# Side-chain chemistry at a minibinder interface with gamma-glutamylcyclotransferase

The target is gamma-glutamylcyclotransferase from Cyanophyceae.

Target sequence: MSLFVYGTLKPGEFFYSRYCEAHLISAQAAIVRGLLFALPLGYPALAAGSDWVQGYLLHLKSDALEAIDELEDYDPTRAAGDNEYERIEVEVFDLAQNSIGKAWTYRMELKRILTLRGHWLPNGMWTGNAESIEF

Starting binder sequence: MSKAERANEYVRKILKKLKKLEPDEVREFIEEVESEKNPEFEEVRKEFVELMKKKFGSGSLDAESMMLLKREAGRIVRKVEKEEEQ

Structure prediction before any mutation:
Amino acid sequence: MSLFVYGTLKPGEFFYSRYCEAHLISAQAAIVRGLLFALPLGYPALAAGSDWVQGYLLHLKSDALEAIDELEDYDPTRAAGDNEYERIEVEVFDLAQNSIGKAWTYRMELKRILTLRGHWLPNGMWTGNAESIEF
Amino acid sequence: MSKAERANEYVRKILKKLKKLEPDEVREFIEEVESEKNPEFEEVRKEFVELMKKKFGSGSLDAESMMLLKREAGRIVRKVEKEEEQ
């Protein structure tokens, strides 16, 4: 399966080793269209939009998906509004902005980002490591 | 503010205090939150107390458990938001 990650699942971020590393086939730096926010709770959210958002395209063994869906509170048997994130398919680009196919990603409705008091990240990059500031 | 936005502020206040604690202060803090009266957010408080006990009941403040608790806080806010939509 192909998954675009932009937050805690990225290589070097908090949940990569628990959810991704043992299932990894390949990883490459990549970008998608959207709007990226830092949530004051300490993790990010991607909304629909036209900015470039930076992350990684992961190719994972399919057995990784169930645990990642649980982490993201995505259940395909529930109505879309009942999930914290929705797993959707998006076009993925390399850093030269050439399309490299489609992948799954986890997106949050802008309304919910606003409820959580998300802070827009104009550079389209999030990290939980050294420079995260709780707002 | 909506109730969901106030719930977000409530859980964030608890999380801010929790992350500043020394390990030997954690159990007492959880008990303090458990005994607090909060008529507006009684169910949020009860759910969040149970999550804190599950992750930190031995007094340990490990980083992964803290991050998972933050994710659970977001889910609690979503539940409040859903109730407002009914």
């Amino acid at each position: 399966m192909s998954l675009f990650v932009y937050g805690t699942l990225k290589p070097g971020e908090f949940f990569y080793s628990r959810y991704c590393e043992a299932h990894l086939i390949s990883a490459q730096a990549a970008i998608v269209r959207g709007l990226l926010f830092a949530l004051p709770l300490g993790y990010p959210a991607l909304a629909a939009g036209s900015d470039w958002v930076q992350g990684y395209l992961l190719h994972l063994k399919s057995d990784a998906l169930e645990a990642i869906d649980e982490l993201e509170d995505y259940d395909p048997t529930r109505a879309a509004g009942d999930n914290e994130y929705e797993r959707i398919e998006v076009e993925v680009f390399d850093l030269a902005q050439n399309s490299i196919g489609k992948a799954w990603t986890y997106r949050m409705e802008l309304k919910r980002i606003l409820t959580l008091r998300g802070h827009w990240l104009p550079n389209g990059m999030w990290t939980g490591n050294a420079e995260s500031i709780e707002f | 503010m909506s109730k969901a936005e106030r719930a977000n502020e409530y859980v964030r206040k608890i999380l801010k205090k929790l992350k500043k604690l020394e390990p030997d202060e954690v159990r007492e803090f959880i008990e303090e939150v458990e005994s607090e009266k909060n008529p507006e957010f009684e169910e949020v408080r009860k759910e969040f107390v149970e999550l804190m006990k599950k992750k930190f009941g031995s007094g340990s403040l490990d980083a992964e458990s803290m991050m998972l608790l933050k994710r659970e806080a977001g889910r609690i806010v979503r539940k409040v938001e859903k109730e407002e939509e009914q």

All structures and effects on binding described here are computed, so they are plausible estimates and not measurements.

## The target surfaces around Arg117 and Phe14

The first variant combines R12E and E64P. Binder Arg12, in helix 1, lies against target Pro40 and Leu41 and hydrogen-bonds to the Phe135 backbone, close to the like-charged Arg117. Binder Glu64, in helix 4, touches target Phe14 and forms a salt bridge with Arg18. Predicted affinity is much lower than for the starting design. Glu12 pairs with target Arg117 but gives up the old contacts, while Pro64 only grazes the target. The new charge pair apparently cannot repay these losses.

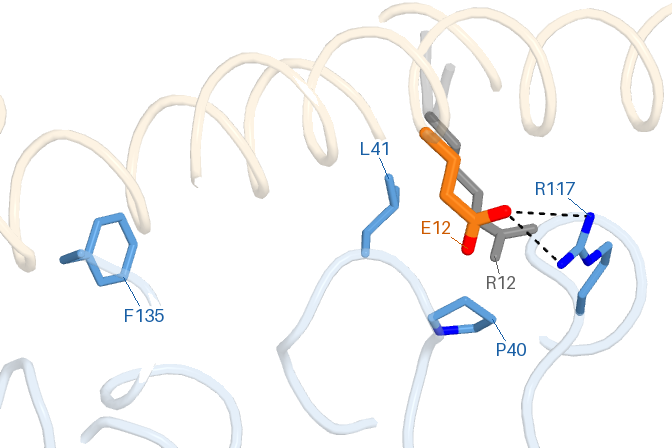
R12E beside target Pro40, Leu41, Arg117 and Phe135, with the old side chain gray, the new one orange and target residues blue. Here and below, any dashes link polar atoms that lie close in one sampled model; the text goes by what most predictions agree on, which may be fewer bonds.

E64Y, K70V and E85Q replace the same Glu64, along with Lys70, which skims target Leu41 and Tyr43, and Glu85, which pairs with target Lys111. The modelled interface deteriorates sharply. Tyr64 rests on target Phe15 and Arg18, Val70 meets target Leu41, Tyr43 and Phe135, and Gln85 finds no lasting partner. The lost salt bridges may outweigh the added nonpolar contact.

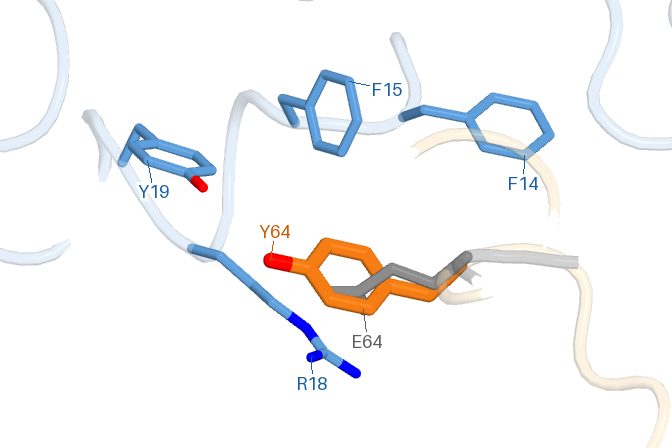
E64Y with target Phe14, Phe15, Arg18 and Tyr19.

M67K, V77A and E81Y run along helix 4. Met67 lies against target Phe14 and Phe15, Val77 touches target Leu116, and Glu81 bonds to target Arg112 and Thr115. The variant is far inferior by the score. It cannot be placed reliably on the target, so its contacts are unknown. A charge beside aromatic rings and a smaller side chain at 77 could both weaken hydrophobic packing.

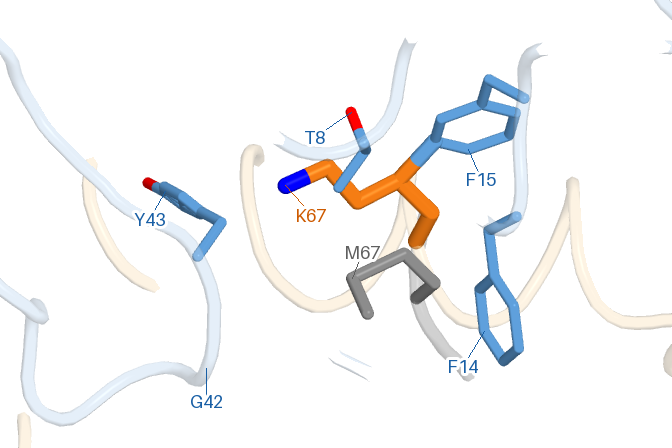
M67K near target Phe14, Phe15 and Tyr43.

## The acidic patch and the Leu116 backbone

N8Y, V11L and R71K involve both helices. Asn8 hydrogen-bonds to the backbone of target Leu116, while Val11 has no regular target contact. Arg71 lies against target Tyr43, bonds to the Leu71 backbone and forms salt bridges with Glu72 and Glu84. Predicted affinity decreases greatly. Tyr8 keeps the hydrogen bond and also reaches target Pro40, Leu41 and Arg117, but Lys71 loses its backbone bond and the bridge to target Glu84. Lysine's amine probably cannot span the partners served by arginine's broad guanidinium group.

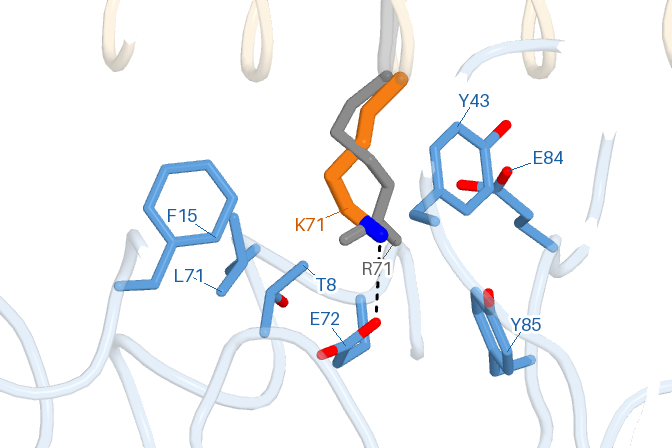
R71K among target Tyr43, Leu71, Glu72 and Glu84.

The next variant carries K16W, R75M and K82Y. Lys16 touches target Glu134, Arg75 bonds to the backbone of target Glu70 and Leu71 beside Asp73, and Lys82 pairs with target Asp82. Together the replacements are predicted to destabilize the complex severely. Trp16 makes no persistent contact, Met75 retains only target Asp73, and Tyr82 rests on target Gly81 and Asp82. Removing positive charges and hydrogen bonds opposite an acidic surface is the likely cost.

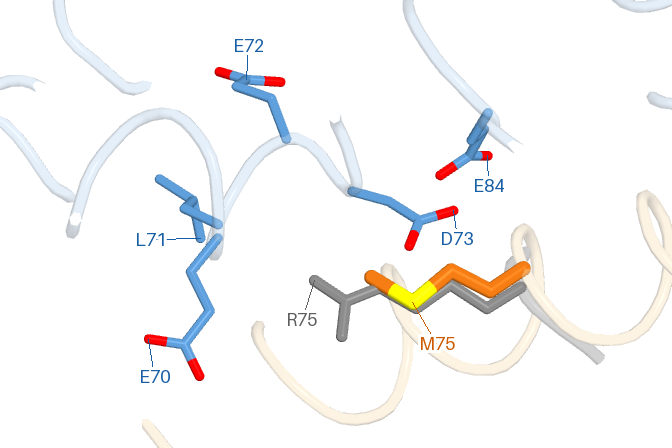
R75M with target Glu70, Leu71, Asp73 and Glu84.

N8L with R71K again alters the residues that bond to the backbone of target Leu116 and Leu71. Predicted affinity is lower, and the starting design remains the best design so far. Leu8 touches target Leu41, Leu116 and Arg117 without a hydrogen bond, and Lys71 gives up the same bonds as before. This repetition suggests a preference for arginine, although position 8 changes in both cases.

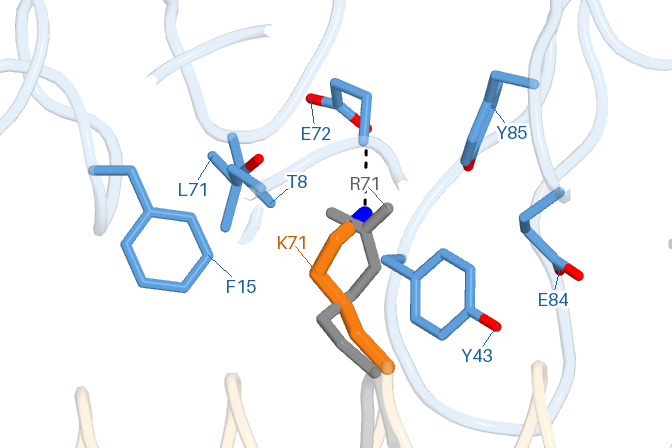
R71K facing target Tyr43, Leu71, Glu72 and Glu84.

## The Pro40 loop and the helix around Arg112

R12L, L21A and E81M replace the arginine near target Arg117, a loop leucine with no consistent target contact, and the glutamate bonded to target Arg112 and Thr115. Predicted affinity increases, and all three replacements are carried forward. Leu12 settles against target Pro40, Leu41 and Phe135, Met81 lies along target Lys111, Arg112 and Thr115, and Ala21 stays out of contact. Leucine plausibly preserves nonpolar packing while removing charge repulsion, though its contribution is not isolated.

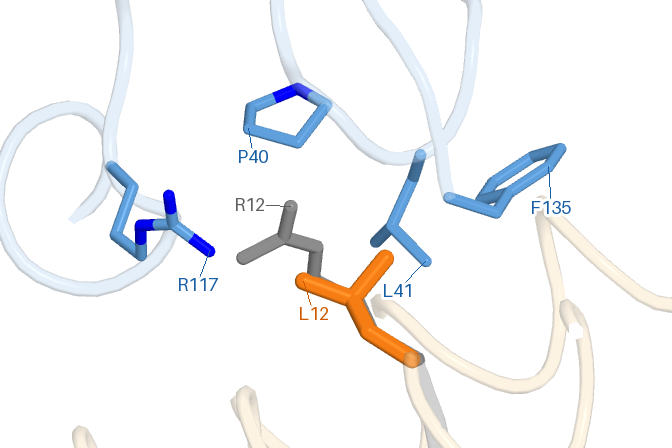
R12L beside target Pro40, Leu41, Arg117 and Phe135.

On this background, N8H and R78Y replace the asparagine bonded to target Leu116 and an arginine lying against target Asp82 and Arg112. By the score, the result is much inferior. His8 spreads over target Pro40, Leu41, Leu116 and Arg117 but loses the hydrogen bond. Tyr78 keeps the old neighbors and bonds to the backbone of target Gly81. Either the ring at 8 or the loss of positive charge near target Asp82 could be responsible.

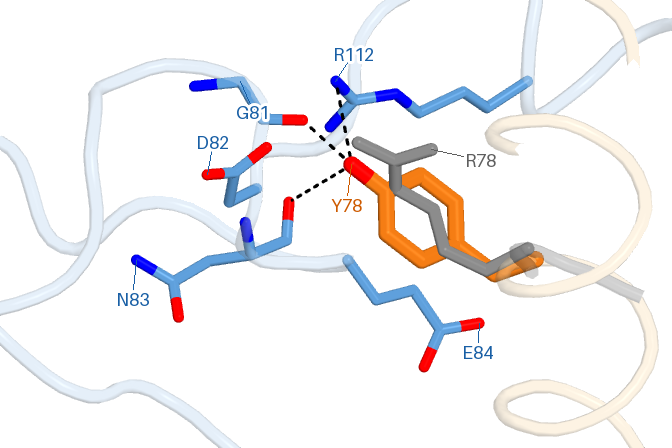
R78Y with target Gly81, Asp82 and Arg112.

E64V removes the glutamate touching target Phe14 and Arg18, while M81E reverts the methionine lying along target Lys111, Arg112 and Thr115. Predicted affinity is essentially unchanged, and neither replacement is kept. Val64 touches target Arg18, and Glu81 regains its original bonds. Unless opposing effects cancel, neither the salt bridge at 64 nor methionine at 81 seems essential.

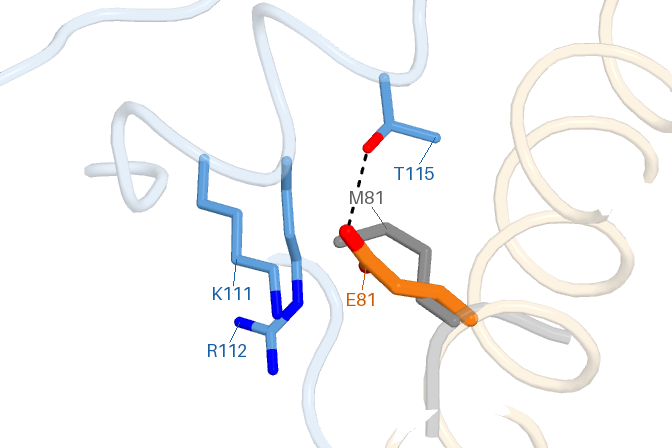
M81E alongside target Lys111, Arg112 and Thr115.

## The target's C-terminus and the surfaces facing both helices

L15R, R71I and R75D replace Leu15, which touches target Phe135, and the arginines that bond to target Glu84 and the backbone around target Leu71. Predicted affinity decreases steeply. No dependable binding arrangement emerges. Isoleucine cannot reproduce arginine's polar bonds, and Asp75 would probably be repelled by the acidic patch.

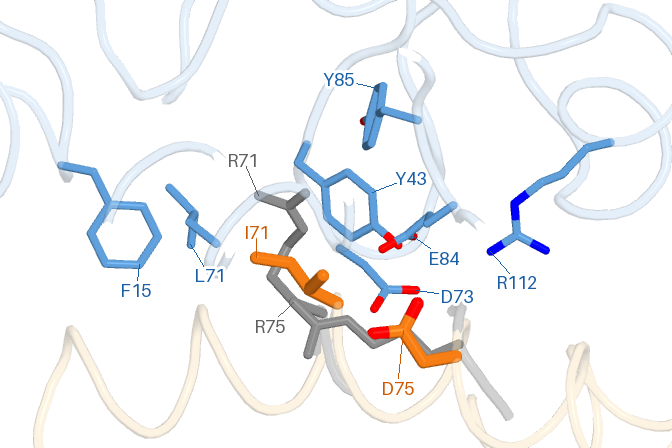
R71I and R75D, laid onto the earlier design's pose, near target Tyr43, Leu71, Asp73 and Glu84.

N8Y and M81E revisit the asparagine at target Leu116 and the methionine beside target Arg112. This variant is inferior by the score to the best design so far. Tyr8 again keeps the backbone bond and reaches target Pro40 and Arg117, while Glu81 bonds to target Thr115. Binder Leu12 and Glu9 lose their packing against target Pro40 and Arg117, respectively, so the larger ring may gain its contacts at its neighbors' expense.

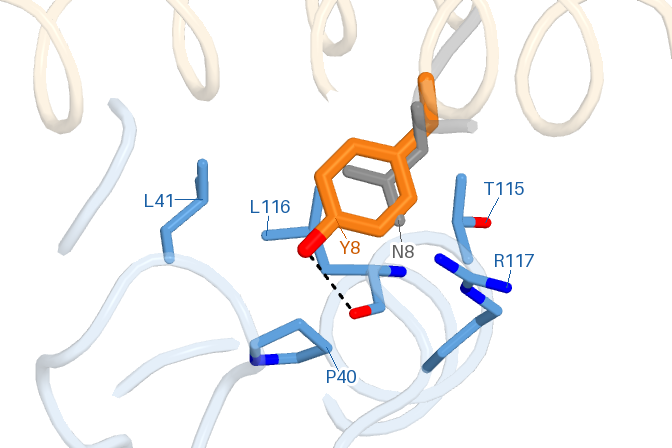
N8Y among target Pro40, Leu41, Leu116 and Arg117.

E5H, L12F and L15F all fall in helix 1. Glu5 touches target Thr115, Leu12 covers target Pro40 and Leu41, and both leucines meet target Phe135. The modelled interface deteriorates greatly. His5 turns to target Arg117, Phe12 loses target Leu41, and binder Phe15 takes up that contact. The aromatic rings may be too bulky to pack here as the leucines do.

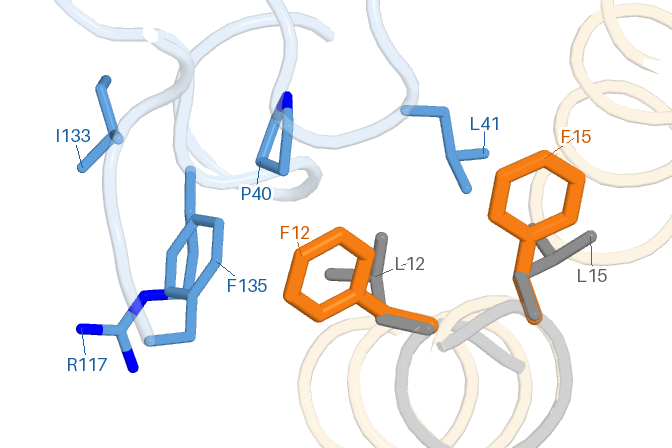
L12F and L15F with target Pro40, Leu41, Ile133 and Phe135.

L15M, K19I and E64P replace Leu15 and Lys19, which respectively touch and graze target Phe135, and Glu64, the partner of target Arg18. The score ranks this variant about level, and it is not retained. Met15 shifts to target Leu41, while Ile19 and Pro64 make only glancing contacts. Binder Met67 gains target Thr8, Gly42 and Tyr43, but binder Glu85 loses its salt bridge, so gains and losses may balance. Since Pro64 is tolerated here, R12E is the likelier liability in the first variant.

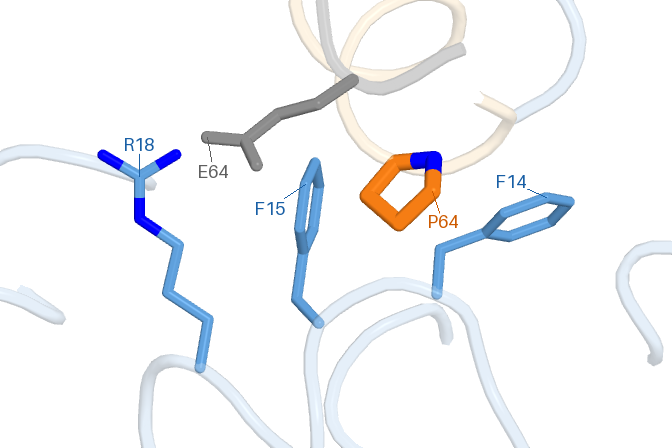
E64P beside target Phe14, Phe15 and Arg18.

## Along the face of helix 4

K70Y, V77E and K82N alter Lys70, now against target Leu41 and Phe135, Val77 at target Leu116, and Lys82, paired with target Asp82. The combination is predicted to destabilize the complex strongly. The binder's placement is uncertain, so contacts cannot explain the result. A carboxylate facing leucine and the removal of a salt bridge are both plausible penalties.

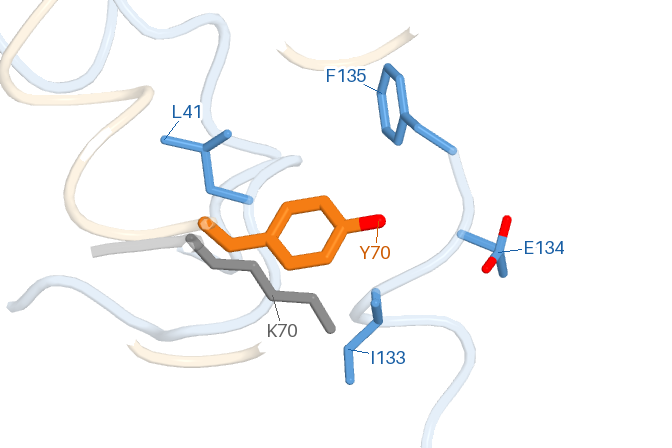
K70Y near target Leu41, Ile133, Glu134 and Phe135.

A63V, R71E and M81I replace Ala63 at target Phe14, Arg71 at target Glu72 and Glu84, and Met81 along the target's Arg112 helix. Predicted affinity is far lower, with no trustworthy bound geometry. Reversing the charge beside the target glutamates is the most obvious suspect, although the β-branched valine and isoleucine also suit a helix less well.

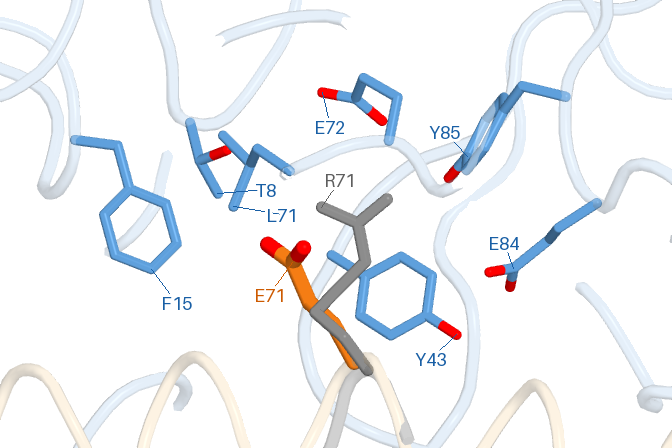
R71E among target Tyr43, Leu71, Glu72 and Glu84.

L15D, V77M and K82E change the residues that meet target Phe135, Leu116 and Asp82, respectively. The variant proves far inferior by the score, and its position on the target is unresolved. Asp15 would put charge against an aromatic ring, and Glu82 would probably turn an attraction into a repulsion. The effect of Met77 cannot be separated from these.

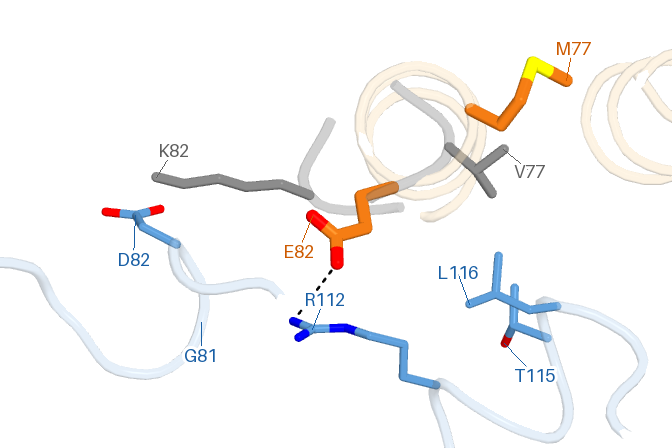
K82E and V77M with target Asp82, Arg112 and Leu116.

A63P and E64L replace adjacent residues that both touch target Phe14, with Glu64 also paired to target Arg18. The modelled interface improves, making this the best design so far. Pro63 stays against target Phe14, and Leu64 rests on target Arg18 without a salt bridge. These contacts do not readily explain the gain. Proline may stiffen this end of the helix while offering a nonpolar ring to the phenylalanine, but neither replacement is tested alone.

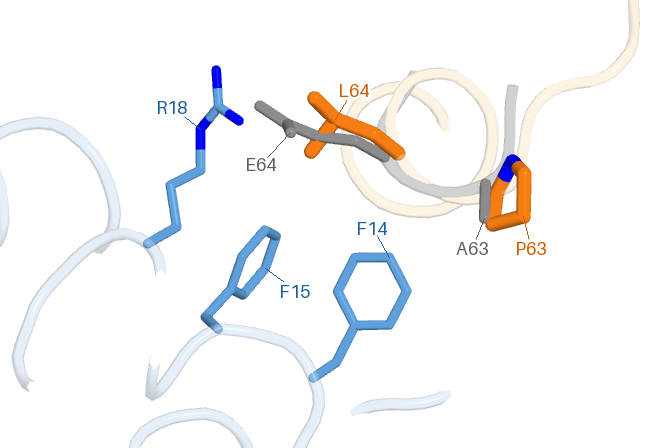
E64L and A63P beside target Phe14, Phe15 and Arg18.

K70Q and K82R are made in this design, where Lys70 only brushes target Leu41 and Tyr43 and Lys82 pairs with target Asp82. Predicted affinity stays about the same, and both lysines are retained. Gln70 bonds to the backbone of target Leu41, while Arg82 keeps the salt bridge and touches target Gly81. Either positive residue seems adequate at 82, and the new hydrogen bond may merely replace one with water.

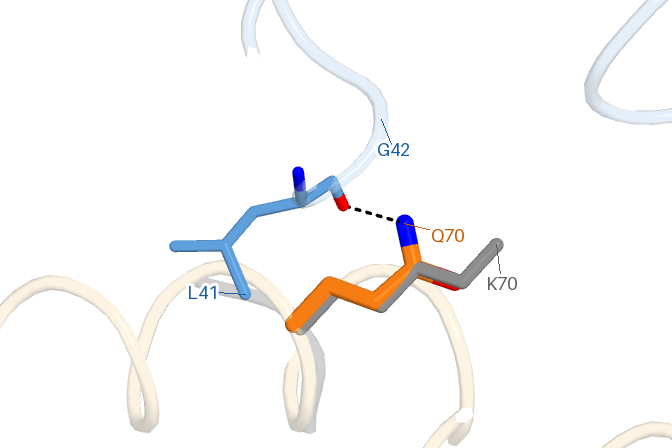
K70Q next to target Leu41 and Gly42.

## The interface as a whole

The best design overall carries R12L, L21A, A63P, E64L and E81M, and its predicted affinity is higher than that of the starting design.

Final binder sequence: MSKAERANEYVLKILKKLKKAEPDEVREFIEEVESEKNPEFEEVRKEFVELMKKKFGSGSLDPLSMMLLKREAGRIVRKVMKEEEQ

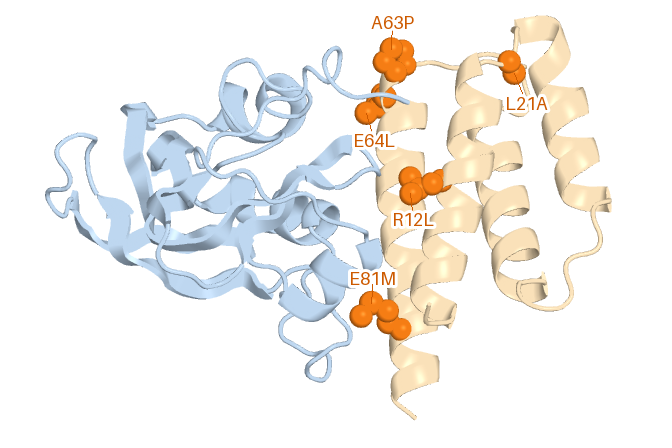
The final complex, with the target pale blue, the binder pale orange and side chains that differ from the start as orange spheres.

Because every variant combines replacements, preferences at single positions remain inferences. The predictions favor a positively charged face on helix 4. Binder Arg71 and Arg75 engage both the backbone and the carboxylates of the target's acidic patch, supported by binder Arg78 and by lysine or arginine at 82 opposite target Asp82.

Around this center, they favor nonpolar side chains of moderate size: Leu12 on target Pro40 and Leu41, Met67 and Leu68 at the target's Phe14 and Phe15 patch, and Val77 on target Leu116. Pro63 with Leu64 is favored as a pair, and position 81 appears to accept methionine or glutamate. The compact Asn8, bonded to the backbone of target Leu116, is preferred to every alternative tried.

The predictions argue against removing or reversing the positive charges facing the acidic patch, placing charges at binder positions 12, 15, 67 or 77, and crowding helix 1 with aromatic rings, even where those rings add contacts.